# Mutating a minibinder against COMM domain-containing protein 9

Target, COMM domain-containing protein 9: MAELTAEDAAALSLLLQAPSKEALRAVVSRALSPCAALRTGLKEEVMRALELSSIEQAEQLVLALAALAKRAVFVGPVGPEEALRLLPEKLPAGLRTLLAKALLDNVPAWRSELISDQVSLPRLASMEWSVHVKAASDEVAHLAVPTCLLQLQLEGAEGTGPLTVELGRETLHTVLDTLGRIRTQLSAVAQP

Starting binder: SSSRKSRMDYFIDEKDGEIYILIDLDIPEDVGPVDEEDVERLEELLASILGNPDDVHIEIRVN

Structure prediction before any mutation:
Amino acid sequence: MAELTAEDAAALSLLLQAPSKEALRAVVSRALSPCAALRTGLKEEVMRALELSSIEQAEQLVLALAALAKRAVFVGPVGPEEALRLLPEKLPAGLRTLLAKALLDNVPAWRSELISDQVSLPRLASMEWSVHVKAASDEVAHLAVPTCLLQLQLEGAEGTGPLTVELGRETLHTVLDTLGRIRTQLSAVAQP
Amino acid sequence: SSSRKSRMDYFIDEKDGEIYILIDLDIPEDVGPVDEEDVERLEELLASILGNPDDVHIEIRVN
């Protein structure tokens, strides 16, 4: 059920190597953060605290914890059931419960971090769409396959310029559903 | 599963009286035909969300 990659999900099991509950809690407190991968020295701290056999394992765990925290920020779980759905089912229940509580306790602060200047996503300056008709094959051009193109004009430190993406039926439905929720939530916030 | 599914997650928050919408969009490379009705809905939603850009800031990651 978790949306993490298989690598990220497997890496979380390294937390079970903690020599004590205190070491486990310390690692979660220090490393479960959307910005953790940017911190110099963190993987060395994690390797020492969990007594991991390699720095590569520590790096994989730090990346997995960062990915988990980022996922939680965007999903916004409000209760234990929702938080548990973000976690691999294979983890022991005690660890799952500890991580779920950590997610619930920290999402508001993590959202504030993502809005700050320290971590930035590209800013959307404009968005355009069009329907592009693709030939099903070279020989059957009149069997049109309409697709939707989005052109996003992005601005940011990592790049400026257009990004074009194609949306098929499934992806377009996902985008429409989410934009509908955004519109509803914006209407509630923007009303005097 | 073996195929990646599309995913669009977001949150809305305020900072210094301005509205921020942060979006994480994961688009698989697979495409298929779209329906005219859905494109019309897309046009309506985008006009509503983007047509009043005053104190609204949209930040997006596309994967």

All structures and binding outcomes here were predicted by computation, and none was measured.

## Candidate 1: D24->L/V31->F

Computed binding went down sharply with D24->L/V31->F, and the starting design remained the running best. On the binder's second strand, position 24 traded the target's F74 for Q118, while loop residue F31 reached the target's E166. The binder's first strand also lost contacts with target residues I115 and L186. Neither mutation could be blamed alone.

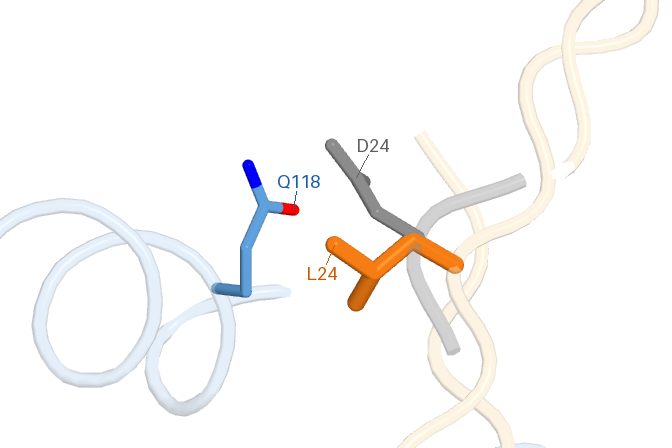
D24->L near target Q118, with the old binder laid onto the new pose, the old side chain gray, the new one orange and target residues blue. Each close-up shows one of several predicted models, with close polar atoms joined by dashes; the text follows the consensus of the predictions, so the two can differ.

## Candidate 2: V31->F/G32->E

The loop mutations V31->F/G32->E were predicted to be neutral and were not kept. F31 again met the target's E166, and E32 formed a salt bridge and a backbone hydrogen bond with the target's R169, which glycine had only grazed. These added contacts brought no evident benefit.

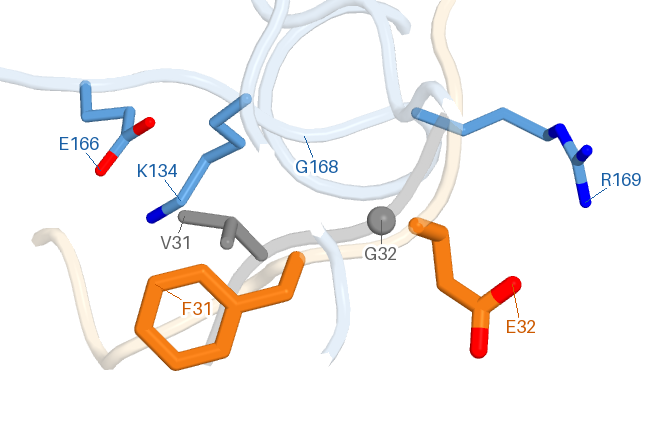
V31->F/G32->E beside target K134, E166, G168 and R169.

## Candidate 3: Y20->R/I49->L

Y20->R/I49->L left computed binding essentially unchanged. On the second strand, arginine gave up tyrosine's contact with the target's I115. In the binder's helix, L49 retained target residues L179, I182 and R183 but lost L186, which the binder's I19 picked up, perhaps in compensation.

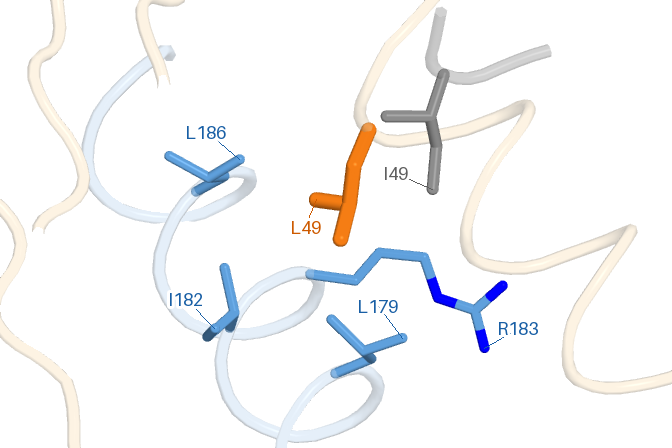
I49->L among target L179, I182, R183 and L186.

## Candidate 4: R41->D/L42->M

R41->D/L42->M was predicted to have little effect on the complex. Both helix positions loosened their contact with the target's L176, although M42 still lay against its W129 and L172. Methionine probably preserved enough of leucine's hydrophobic character.

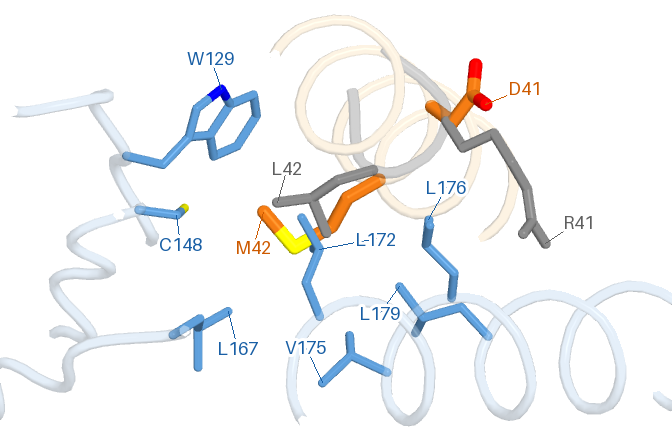
R41->D/L42->M near target W129, L172 and L176.

## Candidate 5: I12->H/E59->D

I12->H/E59->D was predicted to be strongly deleterious. In the first strand, I12 had nestled against the target's I182, Q185 and L186; in the third, E59 had touched the target's L121. Polar histidine may have suited the largely hydrophobic site poorly, but the candidate could not be placed reliably on the target, so its contacts were unknown.

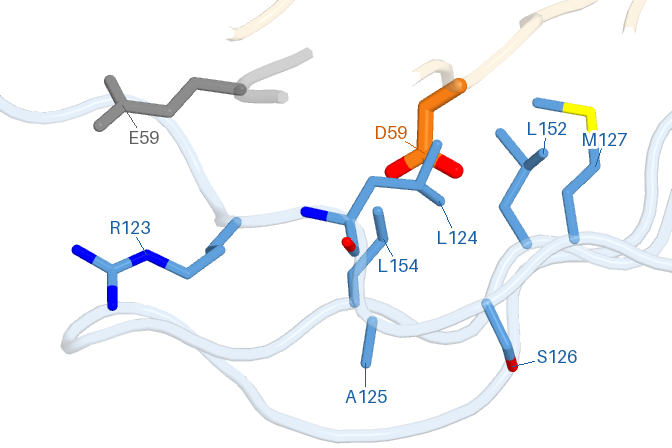
E59->D laid onto the earlier design's pose, near target R123, L124 and A125.

## Candidate 6: L45->K/I49->V

With L45->K/I49->V, computed binding fell steeply. These helix positions had together covered the target's L176, L179, G180, I182, R183 and L186, and their replacements only skimmed that surface. Adding a charge while shortening a neighbouring side chain probably undid the hydrophobic fit between the two helices.

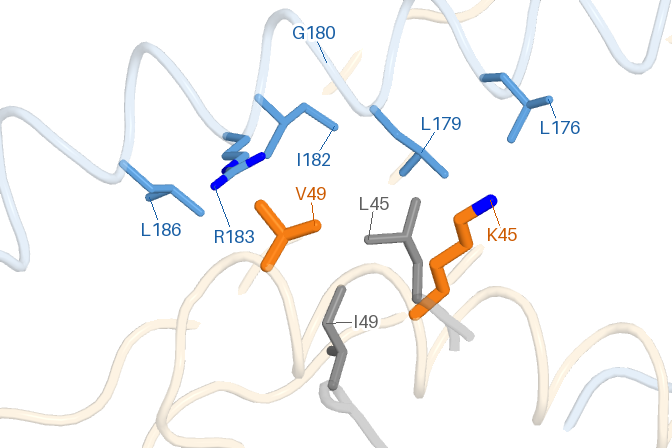
L45->K/I49->V facing target L176, L179, I182, R183 and L186.

## Candidate 7: Y10->V/D13->I

Y10->V/D13->I was predicted to destabilize the complex greatly. Valine lost tyrosine's contact with the target's R181 and its hydrogen bond to Q185. Although I13 touched more of the target than aspartate had, the binder's F11 left target residues V73 and F74, suggesting an unfavorable shift of the first strand.

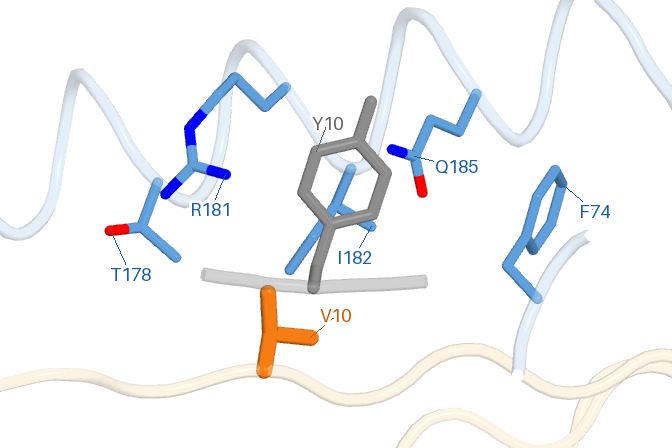
Y10->V near target F74, T178, R181, I182 and Q185.

## Candidate 8: S6->N/M8->A

Computed binding dropped markedly with S6->N/M8->A. Loop residue S6 had hydrogen-bonded to the target's T174, and M8, in the first strand, had reached its V175, T178 and L179. Alanine would fill much less of that space, a plausible cause, but no dependable model of the complex emerged.

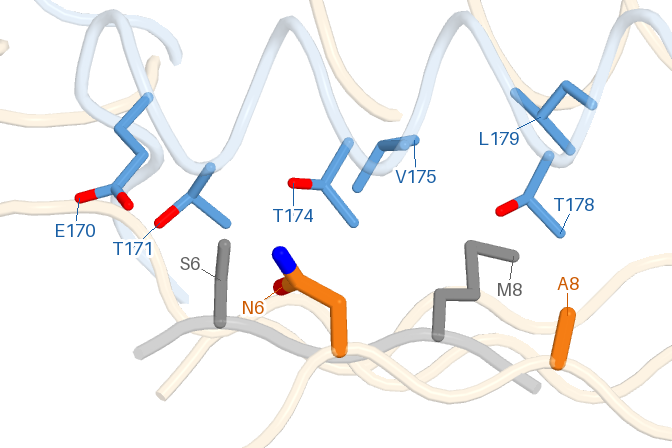
S6->N/M8->A laid onto the earlier design's pose, near target T171, T174, V175, T178 and L179.

## Candidate 9: E43->V/I60->V

E43->V/I60->V was predicted to be neutral. V43 in the helix touched the target's W129, as glutamate had. V60 in the third strand kept its backbone hydrogen bond to the target's P122 and added contact with L124. A bond between backbones depends little on the side chain, which may explain the tolerance.

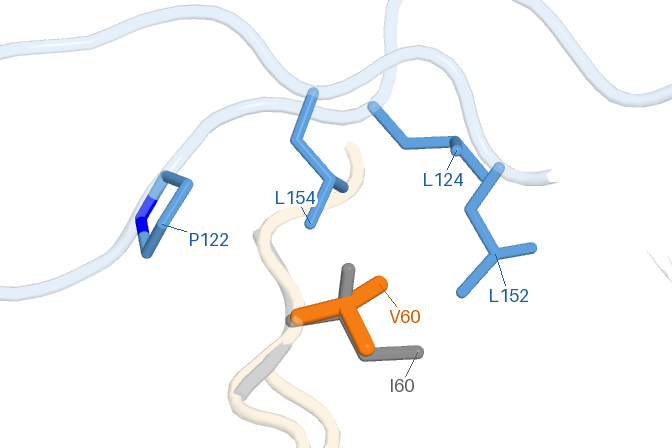
I60->V beside target P122, L124, L152 and L154.

## Candidate 10: Y20->F/I21->T

Computed binding held steady with Y20->F/I21->T. On the second strand, F20 still met the target's I115, suggesting that the hydroxyl was dispensable. The smaller, polar T21 largely withdrew from the target's I182 and L186, while the binder's I23 gained contact with I182.

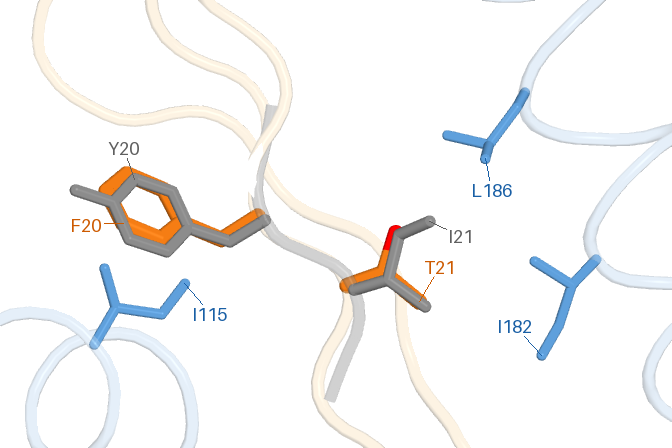
Y20->F/I21->T near target I115, I182 and L186.

## Candidate 11: R7->Y/D24->F

R7->Y/D24->F was predicted to be highly deleterious. Y7 removed a first-strand positive charge near the target's R71 and touched its A2. F24 kept the target's F74 and extended to L114 and L121, but the binder's I12, K15 and L22 each lost contact with a partner. The bulky rings may have disturbed the surrounding fit.

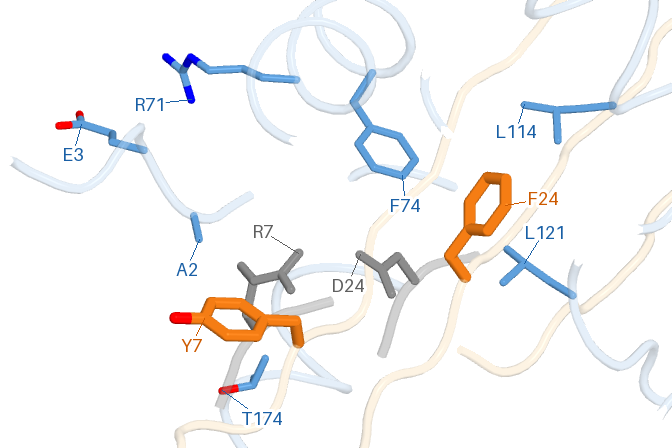
R7->Y/D24->F near target A2, R71, F74, L114 and L121.

## Candidate 12: I23->F/R41->L

I23->F/R41->L sent computed binding far down. I23 on the second strand had only brushed the target, and R41 in the helix had rested on the target's L176. No reliable pose was obtained, and those modest contacts did not explain so large a loss.

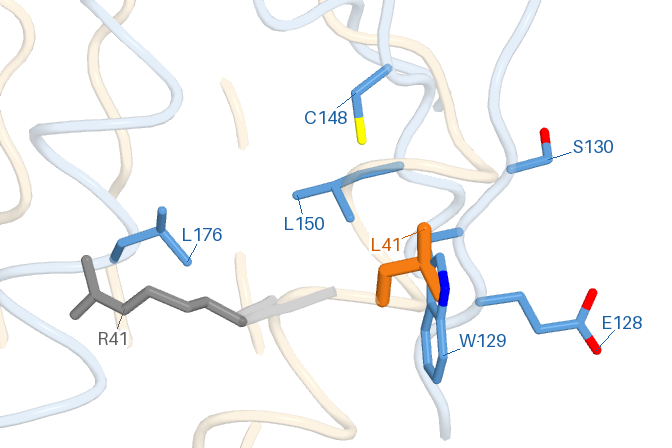
R41->L laid onto the earlier design's pose, with target W129, C148, L150 and L176.

## Candidate 13: D24->L/R61->E

D24->L/R61->E was predicted to stabilize the complex and became the running best. In the third strand, R61 had sat near the target's similarly charged K70; glutamate formed a salt bridge there instead. L24 lay against the target's R71 and F74, and the binder's D26 gained a salt bridge to R71. Since D24->L had also appeared in the unfavorable first candidate, the charge reversal seemed the likelier contributor, though it was not tested alone.

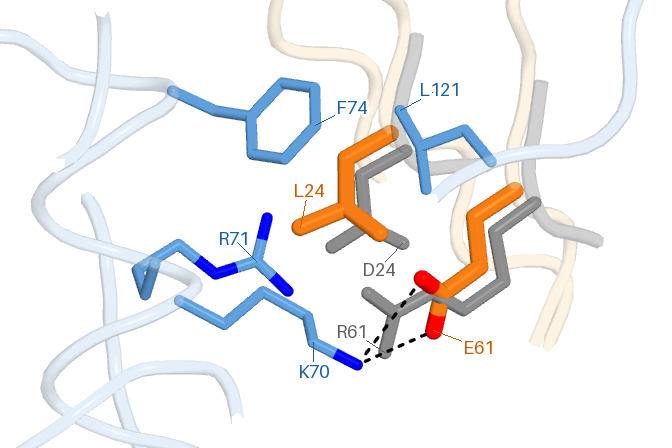
D24->L/R61->E beside target K70, R71, F74 and L121.

## Candidate 14: F11->A/R41->K

F11->A/R41->K lowered computed binding sharply from the new running best. The first-strand ring of F11 had sat among the target's V73, F74, R111 and I115, a site alanine could scarcely reach. K41 preserved both the positive charge and the contact with the target's L176, making the missing ring the more probable cause.

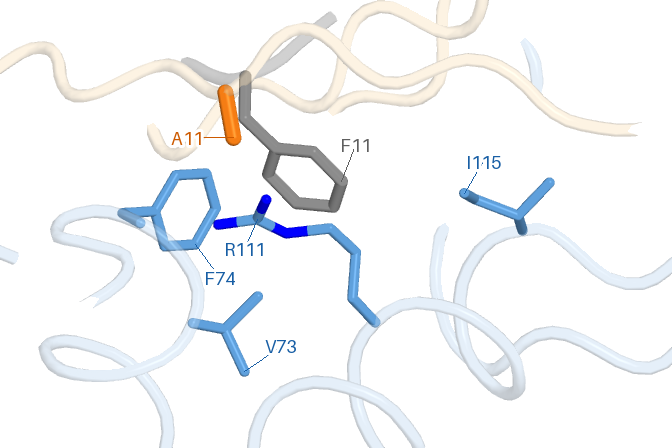
F11->A among target V73, F74, R111 and I115.

## Candidate 15: R7->G/M8->L

R7->G/M8->L was predicted to destabilize the complex severely. Glycine surrendered contacts with the target's A2 and R71, while L8 lost the target's L179 and a backbone hydrogen bond to T178. A more flexible strand and leucine's shorter reach could both have contributed.

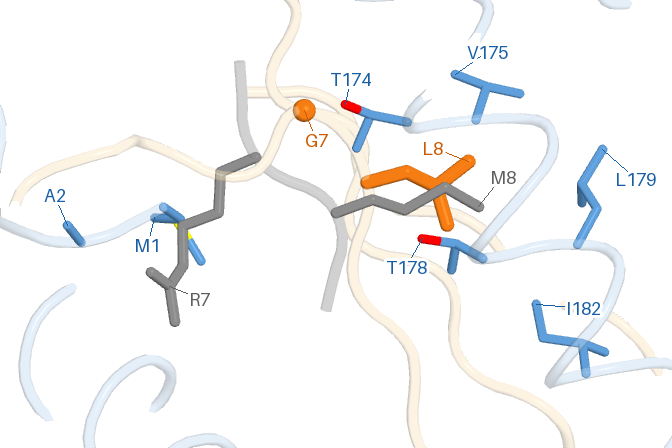
R7->G/M8->L near target A2, T174, V175, T178 and L179.

## Candidate 16: L22->F/E43->G

Computed binding went up with L22->F/E43->G, and both mutations joined the running best. On the second strand, position 22 moved from the target's F74 to L114 and I115, a hydrophobic patch suited to a larger ring. The binder's K15 gained a hydrogen bond to the target's I115 backbone and a salt bridge with D117. G43 nearly lost the target's W129, so the gain more likely arose around F22.

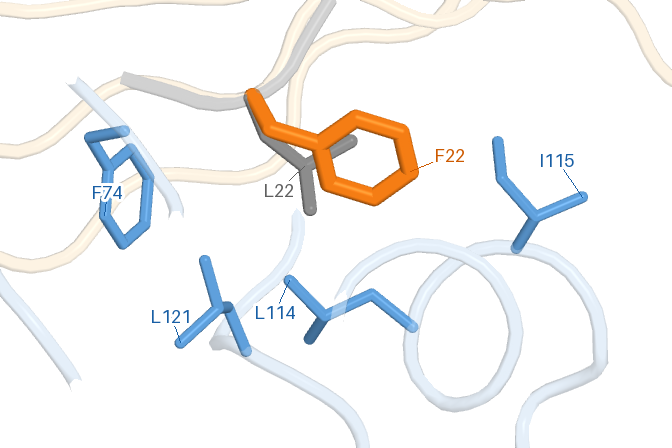
L22->F beside target F74, L114, I115 and L121.

## Candidate 17: V31->R/L42->F

V31->R/L42->F was predicted to be neutral and was not kept. R31 gave the loop a salt bridge to the target's E166. F42 exchanged the target's L176 for M127, L150, V175 and L179, but the binder's M8 lost L179. Gains and losses may have cancelled.

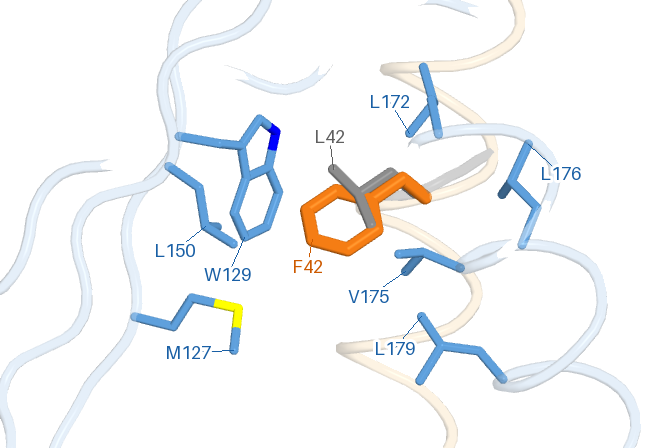
L42->F among target M127, W129, L150, L172, V175 and L179.

## Candidate 18: S6->N/P33->D

S6->N/P33->D was predicted to be deleterious. The hydrogen bond from position 6 shifted from the target's T171 to T174. D33 lost proline's contact with the target's P146, and the binder's D35 lost its salt bridge to the target's R169. Removing the rigid proline may have loosened this loop, although S6->N could also have contributed.

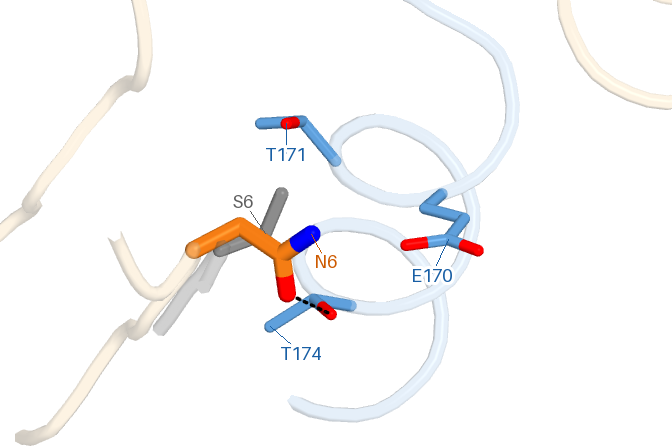
S6->N beside target E170, T171 and T174.

## The resulting design

The overall best was candidate 16, carrying L22->F/D24->L/E43->G/R61->E, with computed binding far above that of the starting design.

Its sequence: SSSRKSRMDYFIDEKDGEIYIFILLDIPEDVGPVDEEDVERLGELLASILGNPDDVHIEIEVN

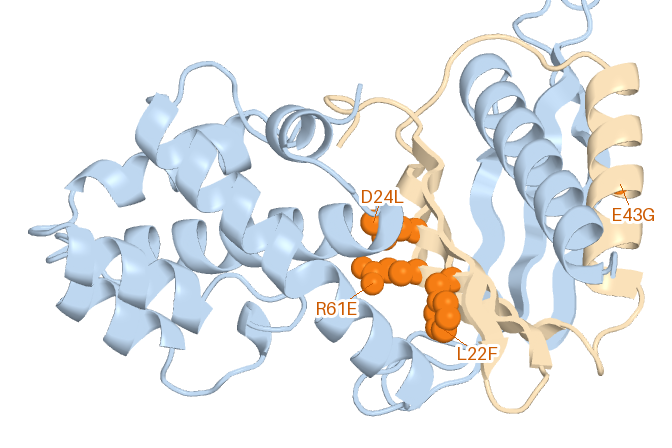
The final complex, with the target pale blue, the binder pale orange and side chains that differ from the start as orange spheres.

## What this target wanted from a binder

The predictions favored a broad hydrophobic face, although paired mutations left individual contributions uncertain. On the binder's first strand, this meant long M8, aromatic Y10 and aliphatic I12 along the target helix from V175 to L186, with aromatic F11 beside the target's V73 and F74. The binder's helix was best served by sizeable nonpolar side chains at 45 and 49, while position 42 accepted leucine, methionine or phenylalanine.

Around this core, the predictions favored an aromatic residue at binder position 22 against the target's L114 and I115, and an acidic one at 61 opposite the target's K70, accompanied by leucine at 24. Binder positions 58 and 60 supplied backbone pairing, and 20, 21 and 43 tolerated change.

The predictions argued against shrinking the first-strand anchors, placing polar side chains at 12 or 45, and, less certainly, introducing rings at 7, 23 or 24 or asparagine at 6. Extra salt bridges from loop positions 31 and 32 brought no predicted gain.